# A nanobody against a Lactiplantibacillus DUF5626 protein

The target is a DUF5626 family protein from Lactiplantibacillus, possibly a single domain of it: MCSFTCKARATTHTYSVSEANYSWSASYKVKVVKNKIVKISNVKLHSFTGKIIGYSTAHNAKKATLTIVKSYKIVRTRIRLIATFSHGSLHVKAS

The starting binder is a 124-residue nanobody: QVQLQQSGGGLVQAGGSLRLSCAASGRTFSDRPMGWFRQAPGKEREFVGGIGSGGDYITYADSVRGRFTISRDDAKATVYLQMNSLKPEDTAVYYCATNDKDIFGILEEFYNIWGQGTQVTVSS

The site is mostly β-strand. The binder's CDR3 makes backbone hydrogen bonds through Phe104 and Ile106 to target Tyr55 and Ile53, covers both side chains, and forms a salt bridge from Glu109 to target Arg76. CDR2 lays Tyr57 over target Leu45 and Tyr55 and reaches the neighbouring loop at Asn42 and Val43.

All structures and binding effects here are computed, not measured. Numbering runs sequentially along each chain, without an antibody scheme. Swaps always name binder residues, and each design is made from and compared with the template, the best design so far.

## CDR2 and the Asn42 loop

We begin with p.Gly54Leu + p.Gly55Leu. Gly54 bonds backbone to backbone with target Asn42 and Val43, which Gly55 only grazes. Predicted affinity is lower. Leu54 rests against target Ser41 without those bonds, Leu55 finds no lasting partner, and binder Ile106 loses target Lys51. The glycines may allow a turn that two leucines cannot comfortably adopt.

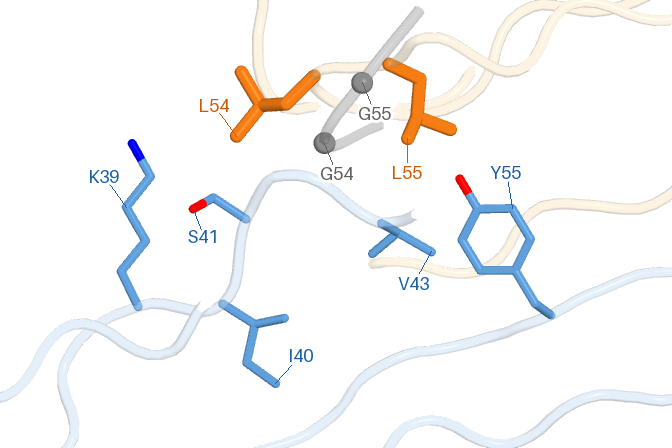
The p.Gly54Leu + p.Gly55Leu swaps near target Ser41, Val43 and Tyr55, with the old binder laid onto the new pose, old side chains gray, new ones orange and target residues blue. Dashes in these pictures mark polar contacts in a single prediction; some don't hold up in repeat predictions, and the text doesn't count them.

In p.Asp56Ser + p.Ile103Thr, the aspartate has no stable contact and the isoleucine only brushes target Tyr55 and Ser56. Predicted binding is stronger, and this becomes the template. Binder Ser56 sits against target Asn42 and hydrogen-bonds to the Val43 backbone, while Thr103 meets target Ser56. Binder Asp102 and Phe110 also gain contact with target Thr57 and Gly54, respectively. A small hydroxyl plausibly suits the loop's exposed backbone, though the credit cannot be divided between the swaps.

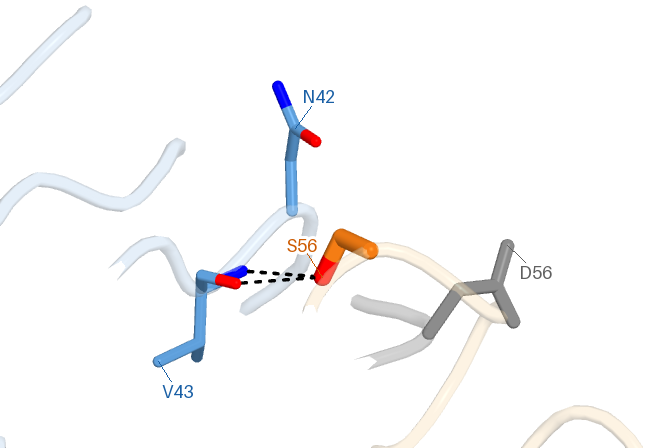
The p.Asp56Ser swap beside target Asn42 and Val43.

## The strand from Ile53 to Thr57

Next comes p.Thr103Val + p.Ile106Trp. Thr103 touches target Ser56, and Ile106 holds target Ile53 by both side chain and backbone. The predicted loss is large, and the model cannot place the binder reliably. Valine is about the size of threonine, so I suspect the tryptophan, whose bulk could disturb the backbone pairing.

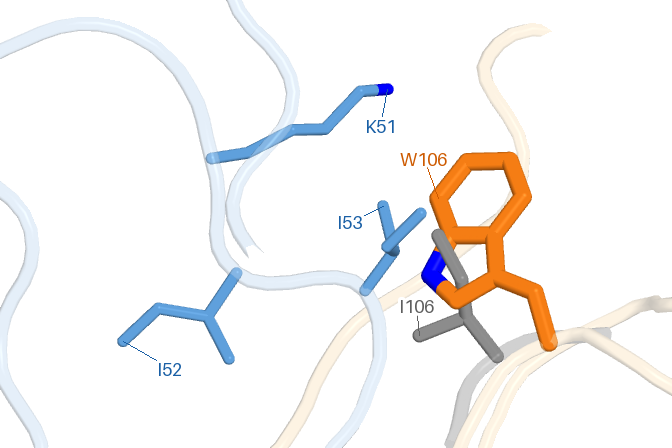
The p.Ile106Trp swap with target Lys51, Ile52 and Ile53.

Both residues in p.Pro33Met + p.Phe104Ser face target Tyr55: Pro33 of CDR1 skims it, while Phe104 lies against it and bonds to its backbone. By the model, this design is far less likely to bind, and no dependable pose emerges. Serine gives up the aromatic surface, and losing proline may loosen CDR1.

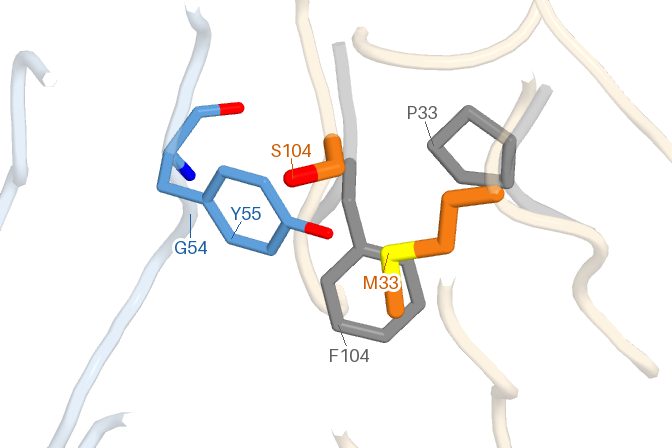
The p.Phe104Ser + p.Pro33Met swaps by target Gly54 and Tyr55, with the variant laid onto the earlier design's pose.

With p.Tyr57Arg + p.Phe110Met, two rings are replaced, one covering target Leu45 and Tyr55, the other target Ile53 and Gly54. Predicted affinity is much lower, and the binder's position is uncertain. A flexible, charged arginine seems a poor cover for a largely nonpolar patch, although methionine may contribute.

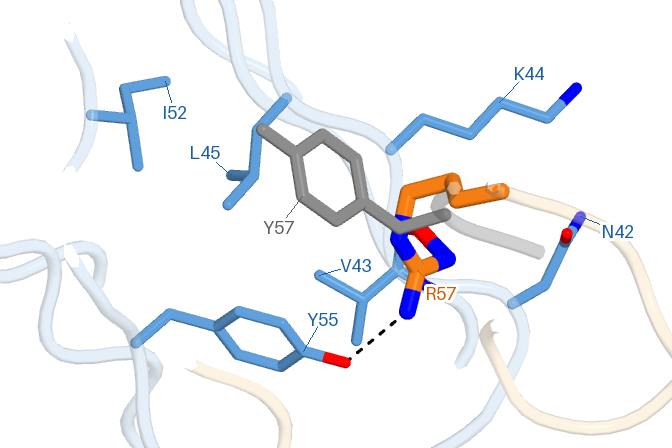
The p.Tyr57Arg swap among target Val43, Leu45, Ile52 and Tyr55.

The design p.Asp102Gly + p.Phe110Leu changes that same phenylalanine together with Asp102, which lies against target Thr57 and hydrogen-bonds to it, including backbone to backbone. The pair is predicted to destabilize the complex severely, leaving no trustworthy contacts to read. Glycine removes the carboxylate and frees the main chain, while leucine offers less surface, so CDR3 may slacken at both places.

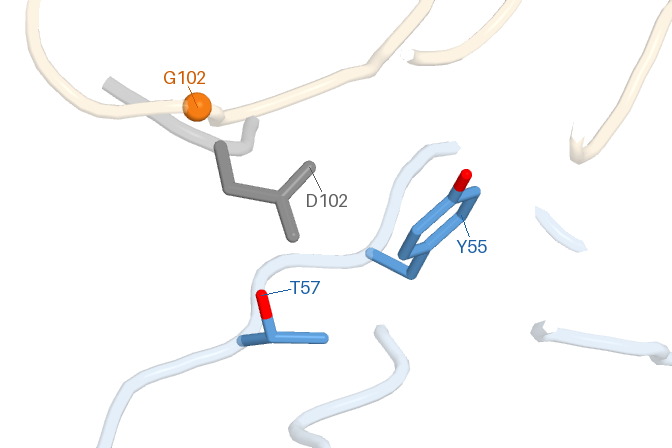
The p.Asp102Gly swap next to target Tyr55 and Thr57.

## Around Leu45, Tyr55 and Ile53

In p.Gly52Lys + p.Tyr57Ser, the glycine makes glancing contact with target Tyr55, and the tyrosine spans target Leu45 and Tyr55. Predicted binding is far weaker, with no settled pose. Serine is probably too short to cover the patch, and lysine brings length and charge where there was no side chain.

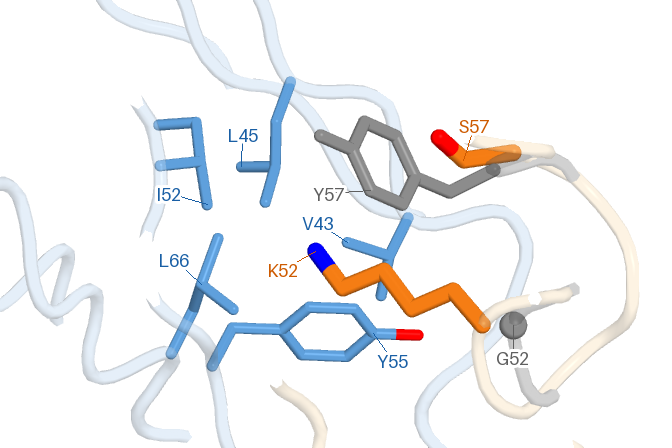
The p.Tyr57Ser + p.Gly52Lys swaps near target Val43, Leu45 and Tyr55, with the variant laid onto the earlier design's pose.

Then p.Tyr57Asp + p.Leu107Tyr alters the same tyrosine along with Leu107, which rests on target Ile53. The result is a large predicted loss and an unreliable placement. A carboxylate against target Leu45 would be costly to strip of water, though this design alone cannot separate the swaps.

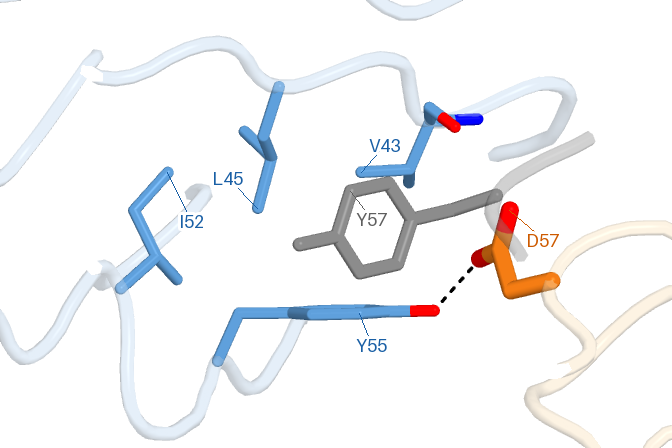
The p.Tyr57Asp swap facing target Val43, Leu45, Ile52 and Tyr55.

The pair p.Pro33Tyr + p.Ile106Leu replaces the proline at the fringe of target Tyr55 and the isoleucine paired with target Ile53. Predicted affinity is much lower. Leu106 nevertheless keeps the backbone bond and touches target Lys51 and Ile53, and Tyr33 stays peripheral. Binder Phe110 does lose target Ile53, but the contacts hardly explain so large a drop.

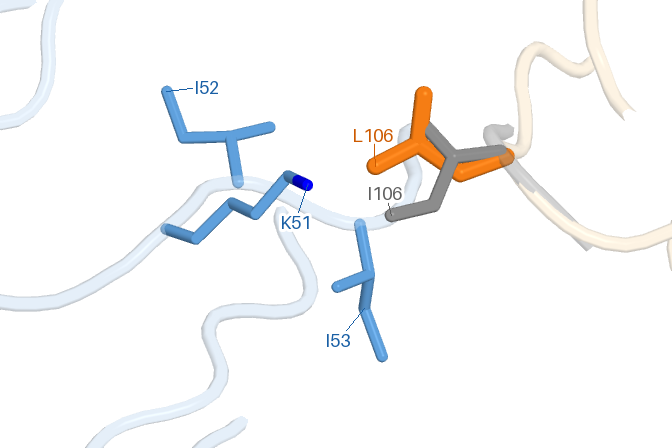
The p.Ile106Leu swap alongside target Lys51, Ile52 and Ile53.

## The middle of CDR3

For p.Gly105Trp + p.Leu107Asp, the glycine lies lightly over target Ile53 and Gly54, and the leucine contacts target Ile53. The model finds this design much less likely to bind and cannot settle its position. Tryptophan may crowd the strand, while aspartate puts charge against a hydrocarbon side chain.

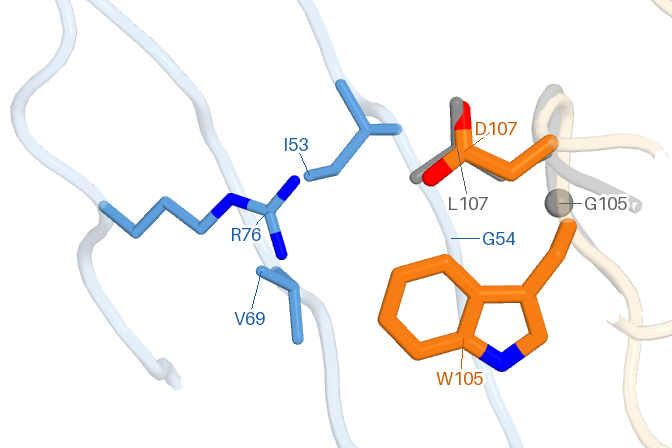
The p.Gly105Trp + p.Leu107Asp swaps with target Ile53, Gly54, Val69 and Arg76.

In p.Asp102Phe + p.Gly105Tyr, rings replace that glycine and the aspartate bonded to target Thr57. Predicted binding is far weaker, and the pose is doubtful. Phenylalanine has no side-chain hydrogen bond to offer, and tyrosine may not fit between the paired residues 104 and 106.

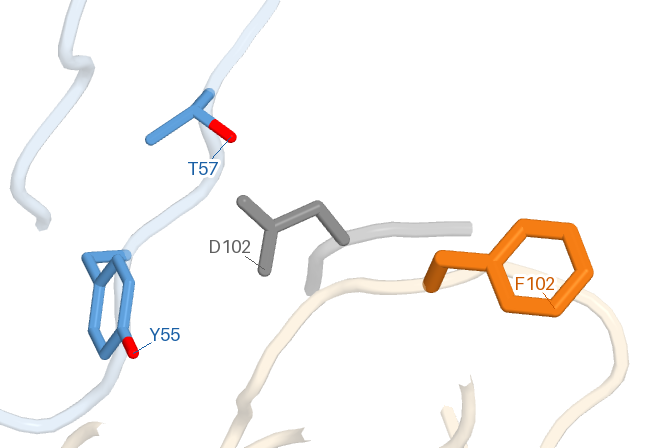
The p.Asp102Phe swap by target Tyr55 and Thr57.

The design p.Pro33Asn + p.Gly105Phe changes two residues with only faint contacts, to target Tyr55 and to target Ile53 and Gly54, respectively. It is predicted to destabilize the complex greatly. Phe105 reaches target Gly54 and Val69, but binder Asp102 loses its side-chain hold on target Thr57, and Leu107 leaves target Ile53. Asn33 remains marginal. The ring seems to make its contacts by displacing its neighbours, which would fit the other aromatics tried here, although the missing proline could also matter.

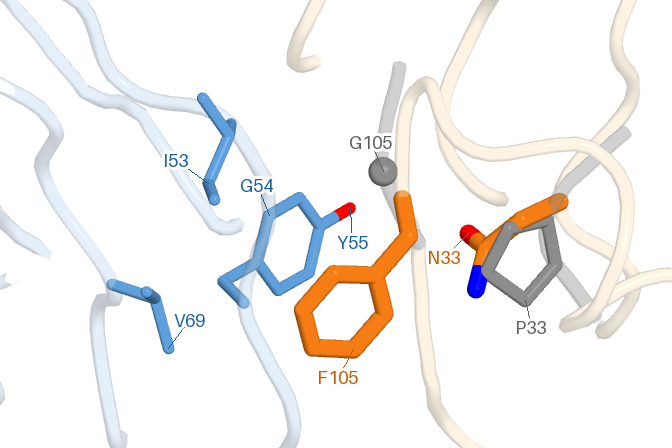
The p.Gly105Phe + p.Pro33Asn swaps near target Ile53, Gly54, Tyr55 and Val69.

## The loop and the strand together

Now take p.Gly54Asp + p.Leu107Tyr. In the current template Gly54 has no persistent contact, and Leu107 sits on target Ile53. Predicted affinity is higher, and both swaps are carried forward as the new template. Asp54 hydrogen-bonds to the backbone of target Asn42, and Tyr107 keeps the Ile53 contact. A short polar group apparently suits this loop, though neither swap is isolated. Since Tyr107 is tolerated here, the earlier predicted loss with it probably came from p.Tyr57Asp.

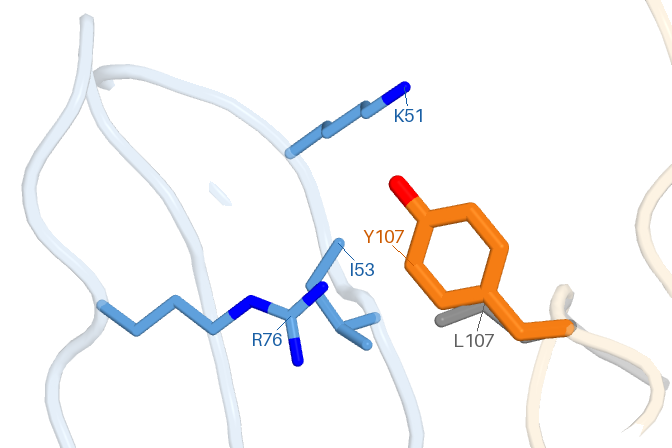
The p.Leu107Tyr swap with target Lys51, Ile53 and Arg76.

Next, p.Asp54Leu + p.Tyr57Phe changes the aspartate bonded to target Asn42 and the tyrosine over target Leu45 and Tyr55. There is a large predicted loss, with no credible pose. Leucine cannot make the aspartate's bond, and it also featured in the first design's predicted loss. Whether the tyrosine hydroxyl matters remains open.

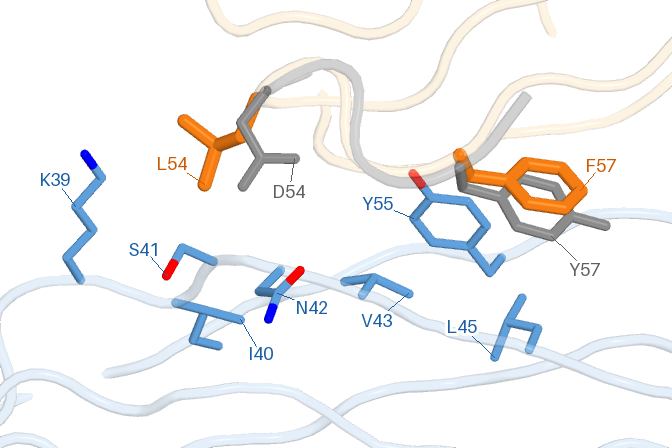
The p.Tyr57Phe + p.Asp54Leu swaps near target Ser41, Asn42, Leu45 and Tyr55, with the variant laid onto the earlier design's pose.

With p.Thr103Asp + p.Ile106Met, we replace the threonine on target Ser56 and the isoleucine, which now touches target Lys51 as well as pairing with Ile53. This design is far less likely to bind, by the model, and its placement is unresolved. Both old residues are β-branched, a shape that favors extended backbone, so losing them may weaken the strand pairing.

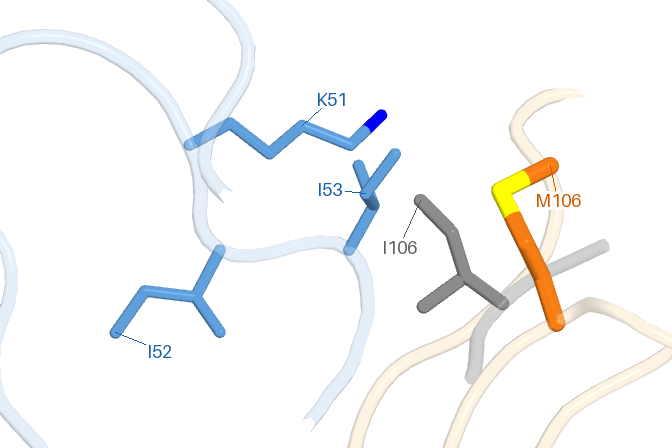
The p.Ile106Met swap beside target Lys51, Ile52 and Ile53.

In p.Arg32Lys + p.Thr103Ile, the CDR1 arginine has no regular target partner, and the threonine contacts target Ser56. Predicted binding is essentially unchanged, and the template stays. Lys32 is likewise unengaged, while Ile103 keeps the contact. The threonine hydroxyl therefore looks dispensable, which suggests that p.Asp56Ser supplied most of the earlier predicted gain.

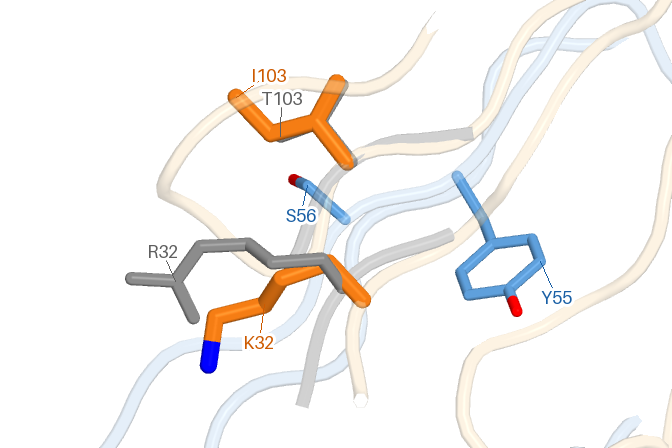
The p.Thr103Ile + p.Arg32Lys swaps with target Tyr55 and Ser56.

The pair p.Asp102Gln + p.Ile106Asp alters the residues bonded to target Thr57 and Ile53, at either end of the paired stretch. Predicted affinity is far lower, and the model offers no firm arrangement. Glutamine may be too long to reproduce the aspartate's geometry, and Asp106 would forfeit nonpolar contact with target Ile53, even with target Lys51 nearby.

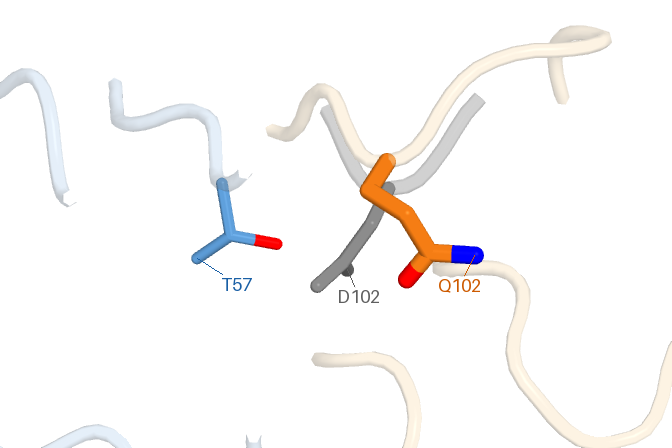
The p.Asp102Gln swap at target Thr57.

In p.Ser56Phe + p.Phe110Met, the serine touches target Asn42 and bonds to the Val43 backbone, while the phenylalanine covers target Ile53 and Gly54. Predicted binding is weaker. Phe56 meets target Asn42 and Lys44 without the hydrogen bond, Met110 only skims target Ile53, and binder Ile106 loses target Lys51. Binder Tyr107 gains contact and a hydrogen bond with target Arg76, apparently too little to compensate. Because the pose survives with Met110, Arg57 is the likelier cause of the larger predicted loss when those two were combined.

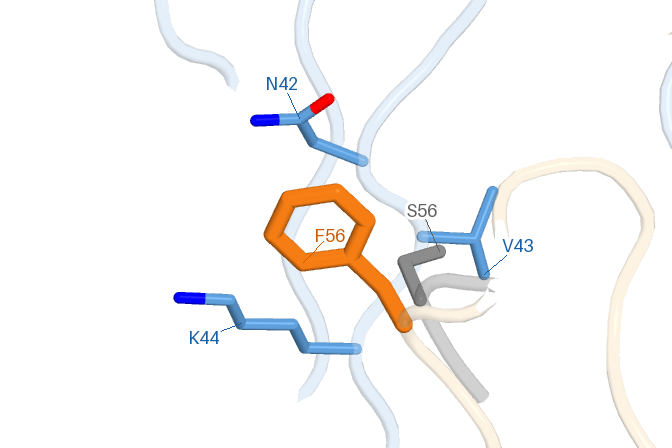
The p.Ser56Phe swap against target Asn42, Val43 and Lys44.

The design p.Gly52Phe + p.Ser53Gln enlarges two residues that, in this template, only graze target Tyr55. The predicted loss is large. Phe52 lies against target Val43, Leu45 and Tyr55, Gln53 brushes target Ser41 through Val43, and binder Tyr57 loses target Tyr55. The new ring seems to compete for the tyrosine's place, a crowding that lysine at 52 could also have caused.

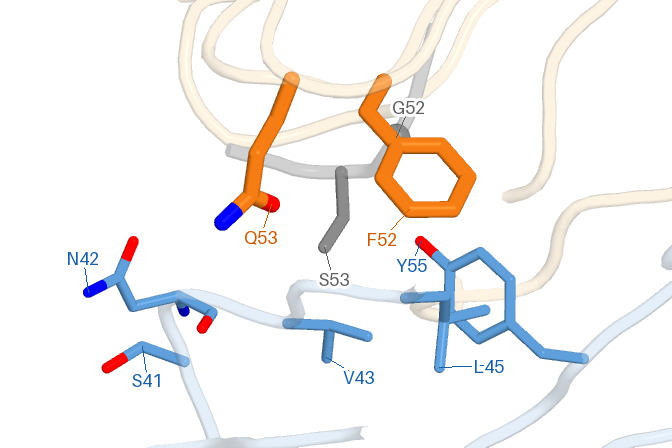
The p.Gly52Phe + p.Ser53Gln swaps among target Ser41, Asn42, Val43, Leu45 and Tyr55.

## The whole interface

The best design carries p.Gly54Asp + p.Asp56Ser + p.Ile103Thr + p.Leu107Tyr. Its predicted binding is far stronger than at the start, and the modelled interface is confident.

Its sequence is: QVQLQQSGGGLVQAGGSLRLSCAASGRTFSDRPMGWFRQAPGKEREFVGGIGSDGSYITYADSVRGRFTISRDDAKATVYLQMNSLKPEDTAVYYCATNDKDTFGIYEEFYNIWGQGTQVTVSS

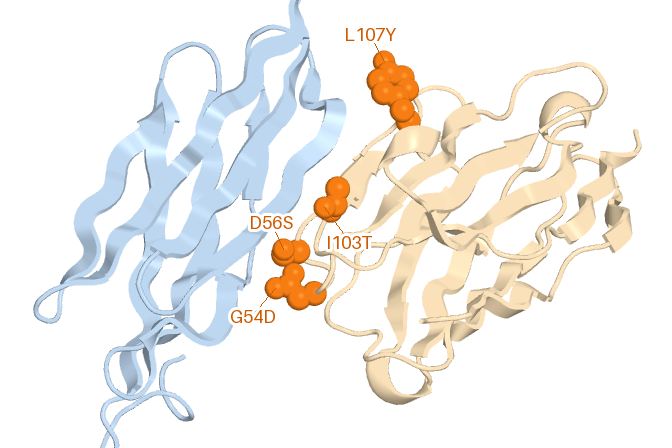
The whole final complex, with the target pale blue, the binder pale orange and side chains that differ from the start as orange spheres.

The predictions favor a binder that pairs with the target's strand from Ile53 to Thr57 and covers its nonpolar faces. In CDR3, that means Asp102 bonded to target Thr57, aromatic Phe104 on target Tyr55, and β-branched Ile106 on target Ile53, supported by Tyr107 and Phe110. Binder position 103 accepts threonine or isoleucine. In CDR2, they favor Tyr57 across target Leu45 and Tyr55, and short hydrogen-bonding side chains, Asp54 and Ser56, toward the backbone of the target's Asn42 and Val43 loop.

They disfavor bulk at binder Gly52 and Gly105, hydrophobic side chains at 54 and 56, aspartate at 57, 106 or 107, and replacing Pro33 or Tyr57. Every swap was tested in a pair, so these preferences are inferences. Still, the modelled pattern is that a large new side chain does not help when its contacts come at the expense of existing ones.